Student: What is the target, and where does the binder sit?

Tutor: It is a DUF4406 domain-containing protein from Flavobacterium. The site is mostly helical, with aromatic and charged side chains, and includes some loops and a strand. A 72-residue minibinder meets it mainly through its second helix.

Student: Here is the target: MKKKLYIAGKVTGLPQEDVSQKFAYAAKFFEQKGFAPVNPIQVVDNVNATWQEAMKKCIAALMECDAVFVLPDALQSKGAKLELKLARKMGIPAFESGWLLCKHFEK

And the starting binder: MDLSFLSRRSRRLFRAAERRAARKARRRGRASGDDAELFLFDLYFKLRRADSEKNSREEDRIYRRFARAVRA

Backbone model:
């Protein structure tokens, strides 16, 4: 079974093309490594969603994941920080390094 | 890979990092090359964050940490 990886990162305050490419690139990288990435941009799939609507969908998706990959800009985002706090409380490990994440699942 | 989302300076740093990783892979074997791919992946996103913050000193610091990690 492929491990599901939630990708946490900054969305608001950045150009849409930048955001879309950033998440897609990270997702593709982990897919090629044999994971099942969860891309929040695709989960929300609505450019007009309110912050609350988006967060509800993202939190629901996060609860089904085996781990979180933390993009460096996630710590500058209220939404991503909330997701990381929830992951910690739910026992979902979070990794700020792709190397550490891959090592965690190698065994 | 598409480096167009990196600043010109970060692109230059990333290409230098690619060359350093390739040299280590030739010297130390494939297992070291696989680790370098993961380090390059992490480097890409760290540079991208530093670019968005317009922090060139952080870009240099990020590259130096990468070089140290790949050296091991």
């Amino acid at each position: 079974m492929k491990k599901k990886l939630y990708i946490a990162g900054k969305v608001t305050g950045l150009p849409q093309e930048d955001v879309s490419q950033k998440f897609a690139y990270a997702a593709k990288f982990f897919e090629q490594k044999g994971f099942a990435p969860v891309n929040p941009i695709q989960v929300v799939d609505n450019v007009n969603a309110t912050w609350q609507e988006a967060m509800k969908k993202c939190i629901a998706a996060l609860m089904e994941c085996d781990a979180v990959f933390v993009l460096p800009d996630a710590l500058q985002s209220k939404g991503a920080k909330l997701e990381l706090k929830l992951a910690r409380k739910m026992g979902i490990p979070a990794f700020e390094s792709g190397w550490l994440l891959c090592k965690h699942f190698e065994k | 890979m598409d480096l167009s989302f990196l600043s010109r300076r970060s692109r230059r740093l990333f290409r230098a990092a690619e060359r350093r990783a390739a040299r280590k892979a030739r010297r130390r074997g494939r297992a070291s090359g696989d680790d370098a791919e993961l380090f390059l992946f992490d480097l890409y996103f760290k540079l991208r964050r530093a670019d968005s913050e317009k922090n060139s000193r952080e870009e240099d610091r990020i590259y130096r940490r990468f070089a140290r990690a790949v050296r091991a």

Tutor: All the structures and binding outcomes we discuss are computed, not measured. Each round mutates the binder and is compared with the baseline, the best design so far.

Student: The first round is Phe41Tyr. The binder's Phe41 sits on that second helix, against the target's Tyr25, Ala26, Phe29, Phe30 and Phe69.

Tutor: Computed binding goes down sharply, and the variant cannot be placed reliably. The added hydroxyl probably finds neither room nor a partner in this hydrophobic pocket.

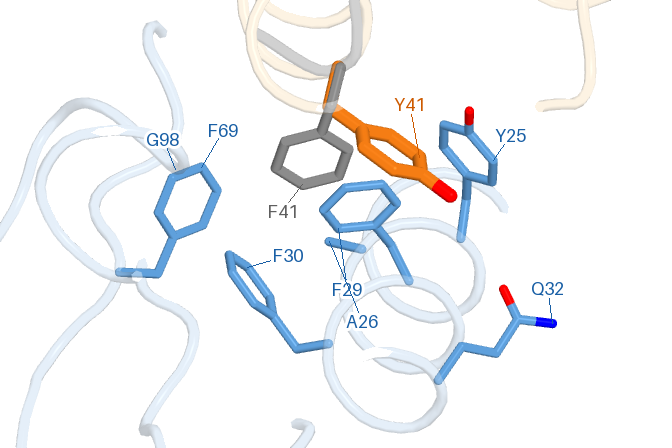
Phe41Tyr overlaid on the earlier pose near Tyr25, Phe29, Phe30 and Phe69, with the old side chain gray, the new one orange and target residues blue. These views use one predicted model apiece and draw its polar contacts as dashes; only those that persist from model to model count as bonds in the text.

Student: What about Glu37Ala, Phe39Met and Arg48Leu? On the target, Glu37 touches Phe29 and pairs with Lys33, while Phe39 rests on Trp99. Arg48 forms a salt bridge with Asp18, hydrogen bonds to its backbone and Gln21, and lies against Lys22.

Tutor: Predicted binding is greatly reduced. Ala37 and Met39 make no lasting contact, and Leu48 keeps only Lys22. The losses may add up, but we cannot apportion them.

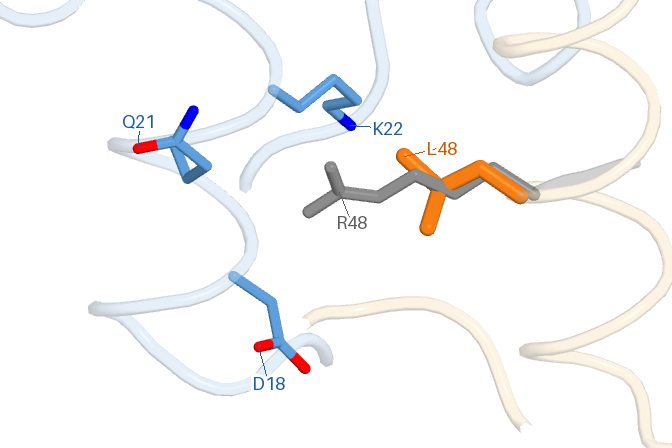
Arg48Leu beside the target's Asp18, Gln21 and Lys22.

Student: And Arg48Gln alone, changing the residue that spans the target's Asp18, Gln21 and Lys22?

Tutor: Computed binding goes down. Gln48 holds only the hydrogen bond to Gln21, and small gains elsewhere don't compensate. Glutamine seems too small to cover this patch.

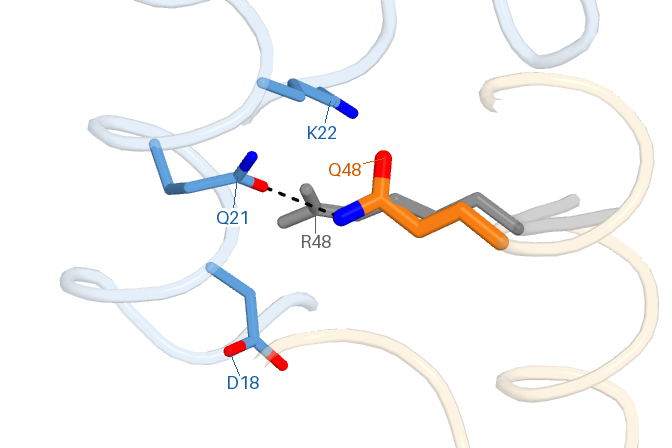
Arg48Gln with the target's Asp18, Gln21 and Lys22.

Student: The binder's Tyr44 packs against the target's Tyr25. What does Tyr44Arg do?

Tutor: It brings a large drop in computed binding, with no dependable pose. A flexible, charged chain is probably a poor substitute for a ring against Tyr25.

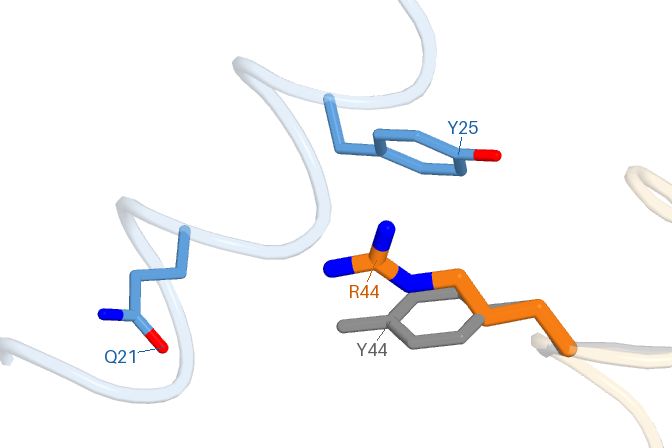
Tyr44Arg near the target's Gln21 and Tyr25.

Student: Next come Phe41Met, Phe45Asn and Arg49Asn. Phe41 fills the aromatic pocket, Phe45 touches the target's Lys22, Tyr25, Ala26, Leu71 and Pro72, and Arg49 lies on Pro72 and Asp73.

Tutor: Predicted binding is reduced. Met41 loses Ala26, and Asn45 keeps only Leu71 and Pro72. Asn49 adds a hydrogen bond to Gln76, but the binder's Asp42 loses one to Ser97. Thinner hydrophobic packing is a plausible cause, though no mutation is isolated.

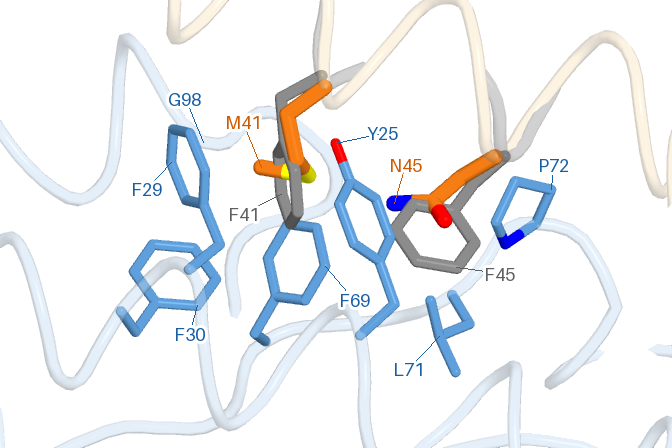
Phe41Met and Phe45Asn among the target's Tyr25, Phe29, Phe69, Leu71 and Pro72.

Student: How does Tyr44Leu fare, replacing the ring beside the target's Tyr25?

Tutor: Computed binding goes down steeply. Leu44 still touches Tyr25, but the target's Asp18 loses its salt bridge with Arg48, and the binder's Phe5 slips off Glu17 and Asp18. Tyrosine's shape may help position these neighbors.

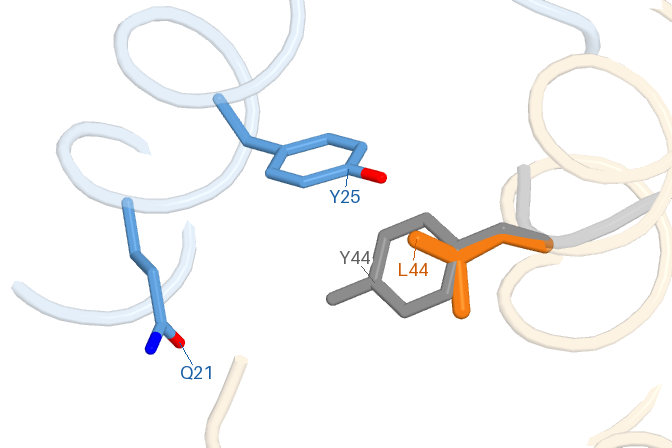
Tyr44Leu beside the target's Gln21 and Tyr25.

Student: Phe5, in the binder's opening loop, covers the target's Glu17, Asp18 and Gln21. What about Phe5Ile?

Tutor: Predicted binding is reduced. Ile5 reaches only Asp18, and the binder's Arg48 loses its salt bridge. A broad ring probably covers this surface better than a short, branched chain.

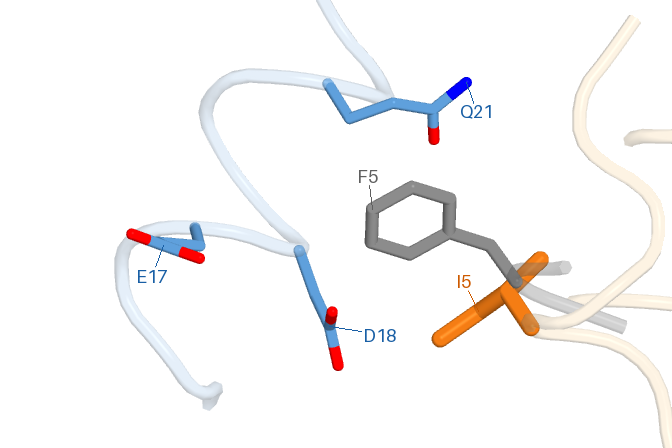
Phe5Ile with the target's Glu17, Asp18 and Gln21.

Student: Now Tyr44Trp, Arg48Lys and Arg49Glu. The old residues meet the target at Tyr25, the Asp18 patch, and Pro72 and Asp73, respectively.

Tutor: Computed binding goes down a long way, leaving no trustworthy pose. Tryptophan might crowd its neighbors, and glutamate might repel Asp73, but the effects can't be separated.

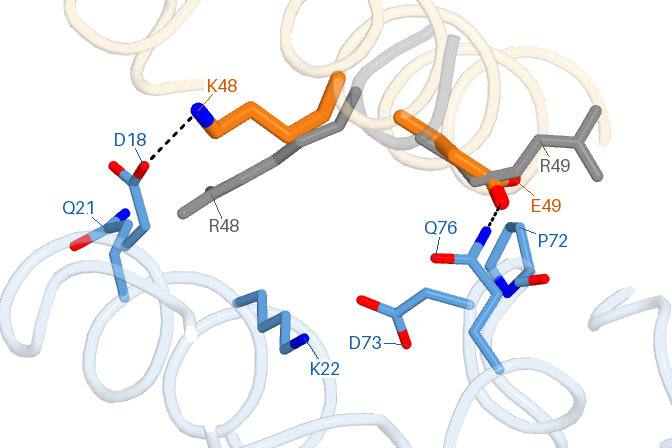
Arg49Glu and Arg48Lys near the target's Asp18, Lys22, Pro72 and Asp73.

Student: The binder's Asp42 hydrogen bonds to the target's Ser97 and the backbone of Gly98. What follows from Asp42Val?

Tutor: Predicted binding is heavily reduced, and the binder's placement becomes uncertain. Valine's side chain cannot accept hydrogen bonds, so it likely leaves those target groups covered but unsatisfied.

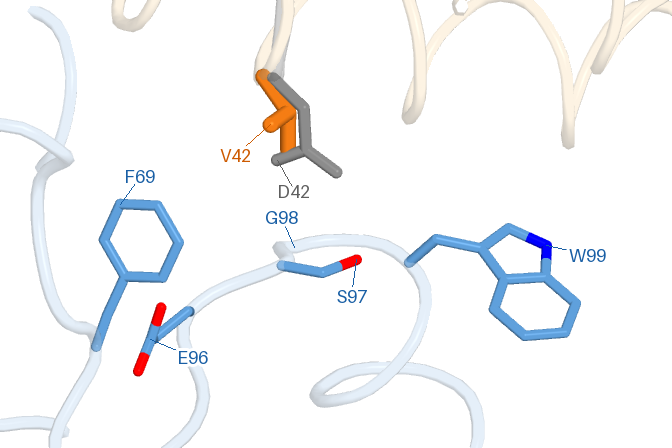
Asp42Val overlaid on the earlier pose near the target's Ser97, Gly98 and Trp99.

Student: What about Phe39Tyr, Arg48Lys and Glu53Ala? On the target, Phe39 touches Trp99, Arg48 spans Asp18, Gln21 and Lys22, and Glu53 hydrogen bonds to Gln76.

Tutor: Together they make computed binding go down. Tyr39 stays on Trp99. Lys48 keeps the salt bridge and Lys22 but drops the other hydrogen bonds, and Ala53 lets go of Gln76. Those losses may matter, although contacts elsewhere both appear and vanish.

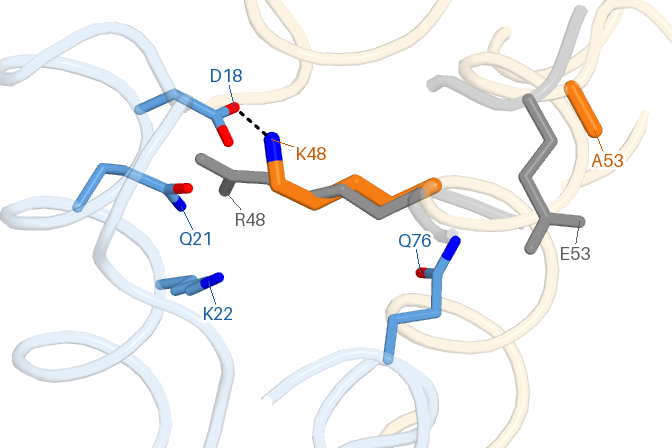
Arg48Lys and Glu53Ala with the target's Asp18, Gln21, Lys22 and Gln76.

Student: Then there is Phe45Leu, where the ring touches the target's Lys22, Tyr25, Ala26, Leu71 and Pro72.

Tutor: Predicted binding is improved, and this becomes the baseline. Leu45 gives up Lys22 and Ala26 but reaches Phe69. The binder's Phe41 now also touches Gly98, and Tyr44 hydrogen bonds to Gln21. Leucine probably fits this hydrophobic hollow more comfortably.

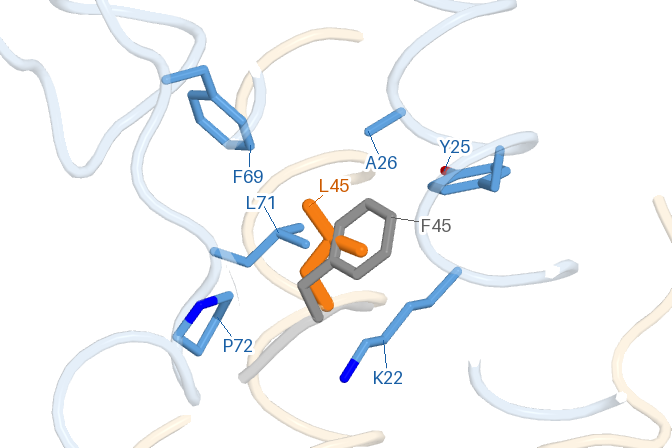
Phe45Leu among the target's Tyr25, Phe69, Leu71 and Pro72.

Student: The binder's Lys46 lies against the target's Pro72. What does Lys46Ile do?

Tutor: Computed binding goes down. Ile46 only grazes Pro72, and the binder's Asp35 and Phe39 stop packing against Trp99. This position may need a longer, more flexible side chain.

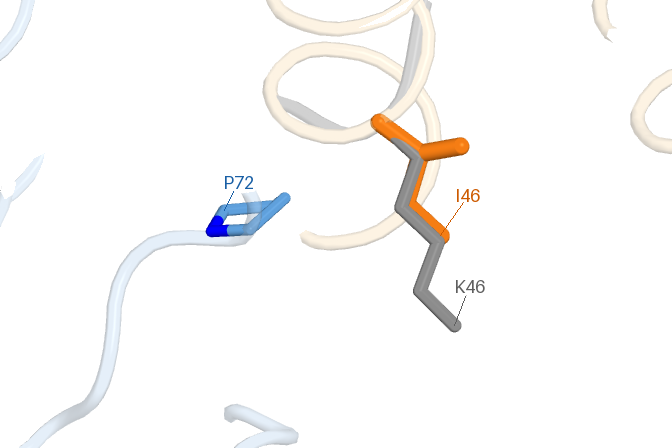
Lys46Ile beside the target's Pro72.

Student: And Phe41Lys, in the pocket lined by the target's Tyr25, Phe29, Phe30 and Phe69?

Tutor: Predicted binding is drastically reduced, and no convincing pose emerges. Burying a charge among those rings is probably very costly.

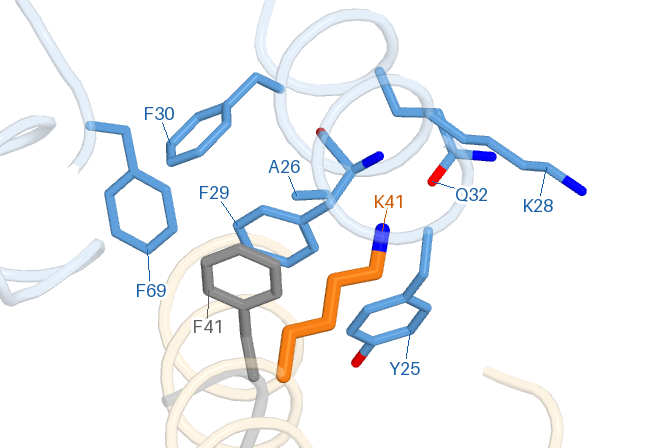
Phe41Lys overlaid on the earlier pose near the target's Tyr25, Phe29, Phe30 and Phe69.

Student: Next are Phe5Arg, Ala16Arg and Glu37Gln. Phe5 covers the target's Glu17, Asp18 and Gln21. Ala16, on the binder's first helix, has no regular partner, and Glu37 meets Phe29 and Lys33.

Tutor: Computed binding goes down. Arg5 forms salt bridges with Glu17 and Asp18, while Arg16 stays out of contact. Gln37 keeps just a hydrogen bond to Lys33, and the binder's Tyr44 loses its bond to Gln21. Exposed salt bridges often gain little over water, so the new ones may not offset the losses.

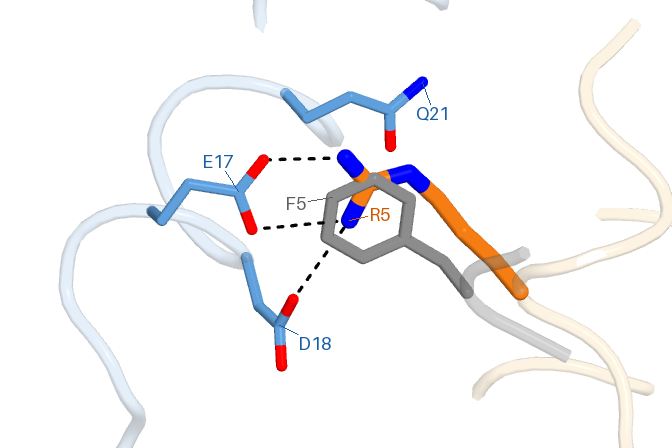
Phe5Arg with the target's Glu17, Asp18 and Gln21.

Student: In this baseline, Arg48 hydrogen bonds to the target's Gln21 and the backbone of Asp18. What about Arg48Gly?

Tutor: There is a large fall in computed binding. Gly48 holds on to nothing on the target, and glycine may also loosen the binder's helix.

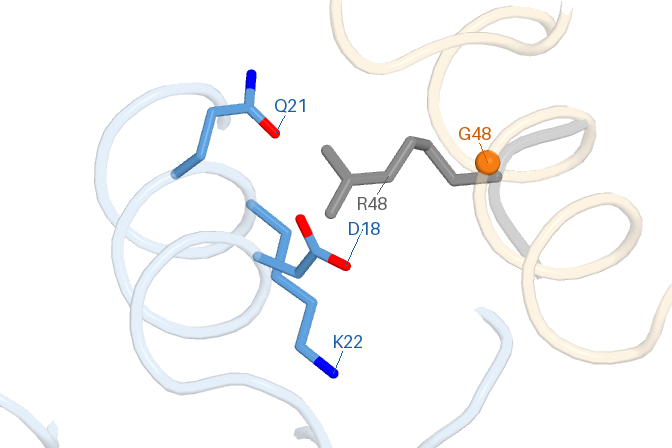
Arg48Gly near the target's Asp18, Gln21 and Lys22.

Student: Met1, at the binder's tip, rests on the target's Tyr25. How does Met1Pro do?

Tutor: Computed binding goes up, so Pro1 joins Leu45 in the baseline. It touches the same Tyr25, so the contacts don't explain the gain. Perhaps its rigid ring sits more steadily against tyrosine.

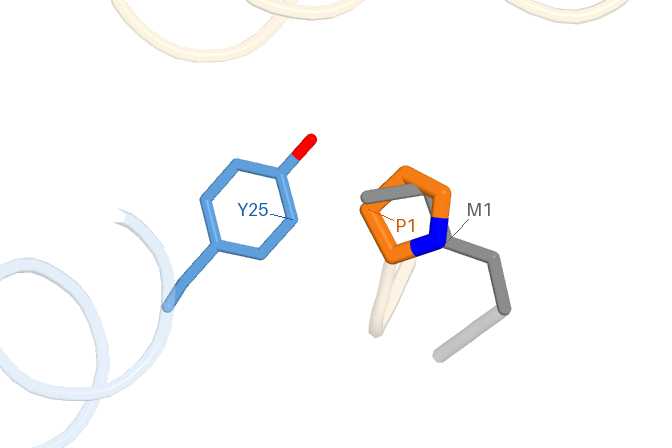
Met1Pro beside the target's Tyr25.

Student: What about Ser32Ala? The binder's Ser32, on the second helix, has no lasting target contact.

Tutor: Predicted binding is essentially unchanged, and the baseline keeps serine. Ala32 also stays clear of the target, which probably explains why.

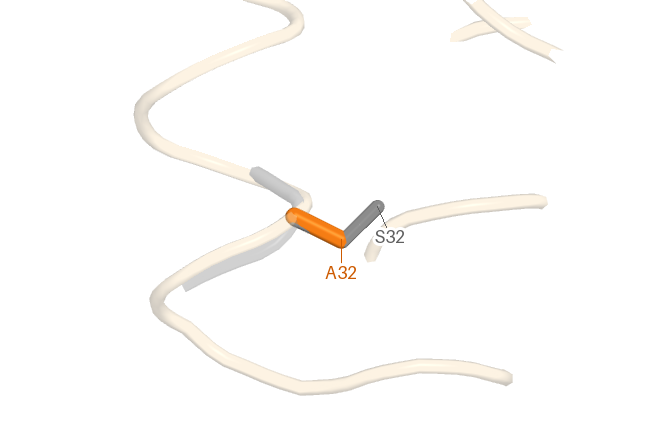
Ser32Ala, with no target residue close enough to draw.

Student: Now Phe39His, Lys46Arg and Arg48Phe. On the target, Phe39 touches Trp99, Lys46 touches Pro72, and Arg48 meets Asp18, Gln21 and Lys22.

Tutor: Predicted binding is improved, and all three enter the baseline. His39 both packs against Trp99 and hydrogen bonds to it. Arg46 trades Pro72 for a hydrogen bond to the backbone of Glu96, and Phe48 lies across Asp18, Gln21 and Lys22. The binder's Arg49 gains a bond to Pro72's backbone, while Glu37 leaves Phe29. No single mutation can take the credit, but covering the Asp18 patch may matter more than pairing with its charge.

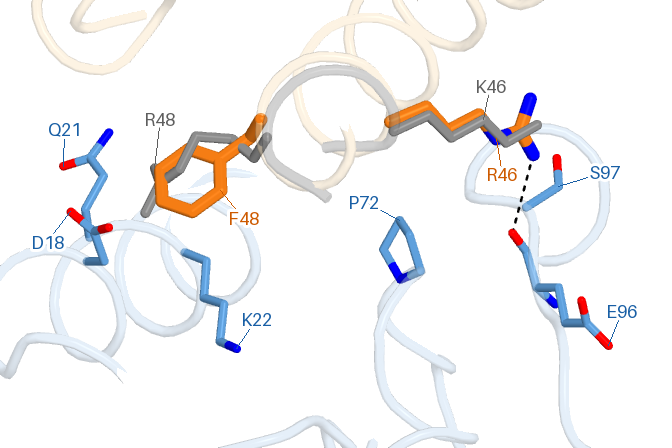
Arg48Phe and Lys46Arg with the target's Asp18, Gln21, Lys22, Pro72 and Glu96.

Student: The binder's Glu53 hydrogen bonds to the target's Gln76. What does Glu53Gln do?

Tutor: Computed binding stays about level, so Glu53 remains. Gln53 makes the same hydrogen bond, which suggests that the charge is dispensable.

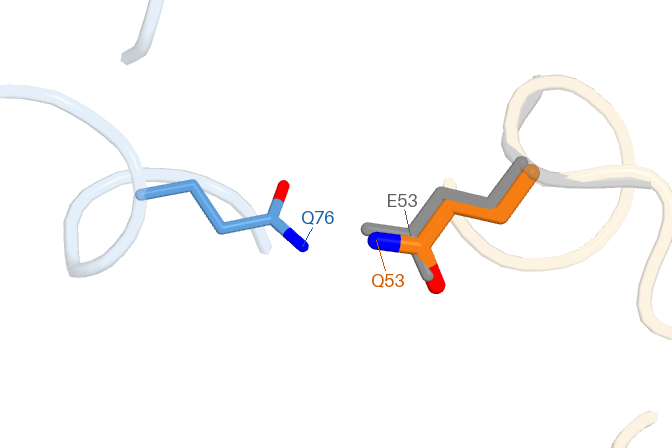
Glu53Gln beside the target's Gln76.

Student: Which design comes out best overall?

Tutor: The one carrying Met1Pro, Phe39His, Phe45Leu, Lys46Arg and Arg48Phe. Its predicted binding is greatly improved over the start, and its interface is modelled with confidence.

Its sequence is: PDLSFLSRRSRRLFRAAERRAARKARRRGRASGDDAELHLFDLYLRLFRADSEKNSREEDRIYRRFARAVRA

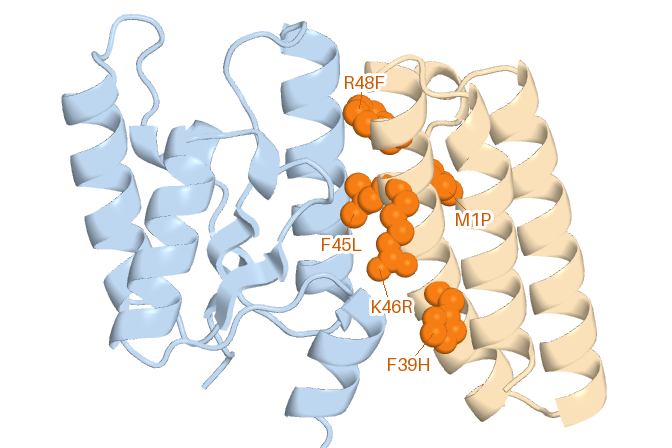
The final complex, with the target pale blue, the binder pale orange and the side chains that differ from the start as orange spheres.

Student: So what does this target want from a binder?

Tutor: The predictions favor a hydrophobic center on the binder's second helix: Phe41 in the target's aromatic pocket, Leu45 against Phe69, Leu71 and Pro72, and Tyr44 on Tyr25. Beside these, they favor Asp42 as a hydrogen-bond acceptor for the target's Ser97 to Trp99 stretch. The binder's Leu38 also packs against Phe29, Trp99 and Cys102, though it is never varied.

Around the edge, they favor Pro1 on the target's Tyr25, and broad coverage of the Asp18 patch from Phe5 and a large residue at 48. His39, Arg46 and Phe48 are supported only as a set. Position 53 accepts glutamate or glutamine.

They argue against a hydroxyl or charge at 41, valine at 42, arginine or leucine at 44, isoleucine at 5 or 46, and glutamine or glycine at 48.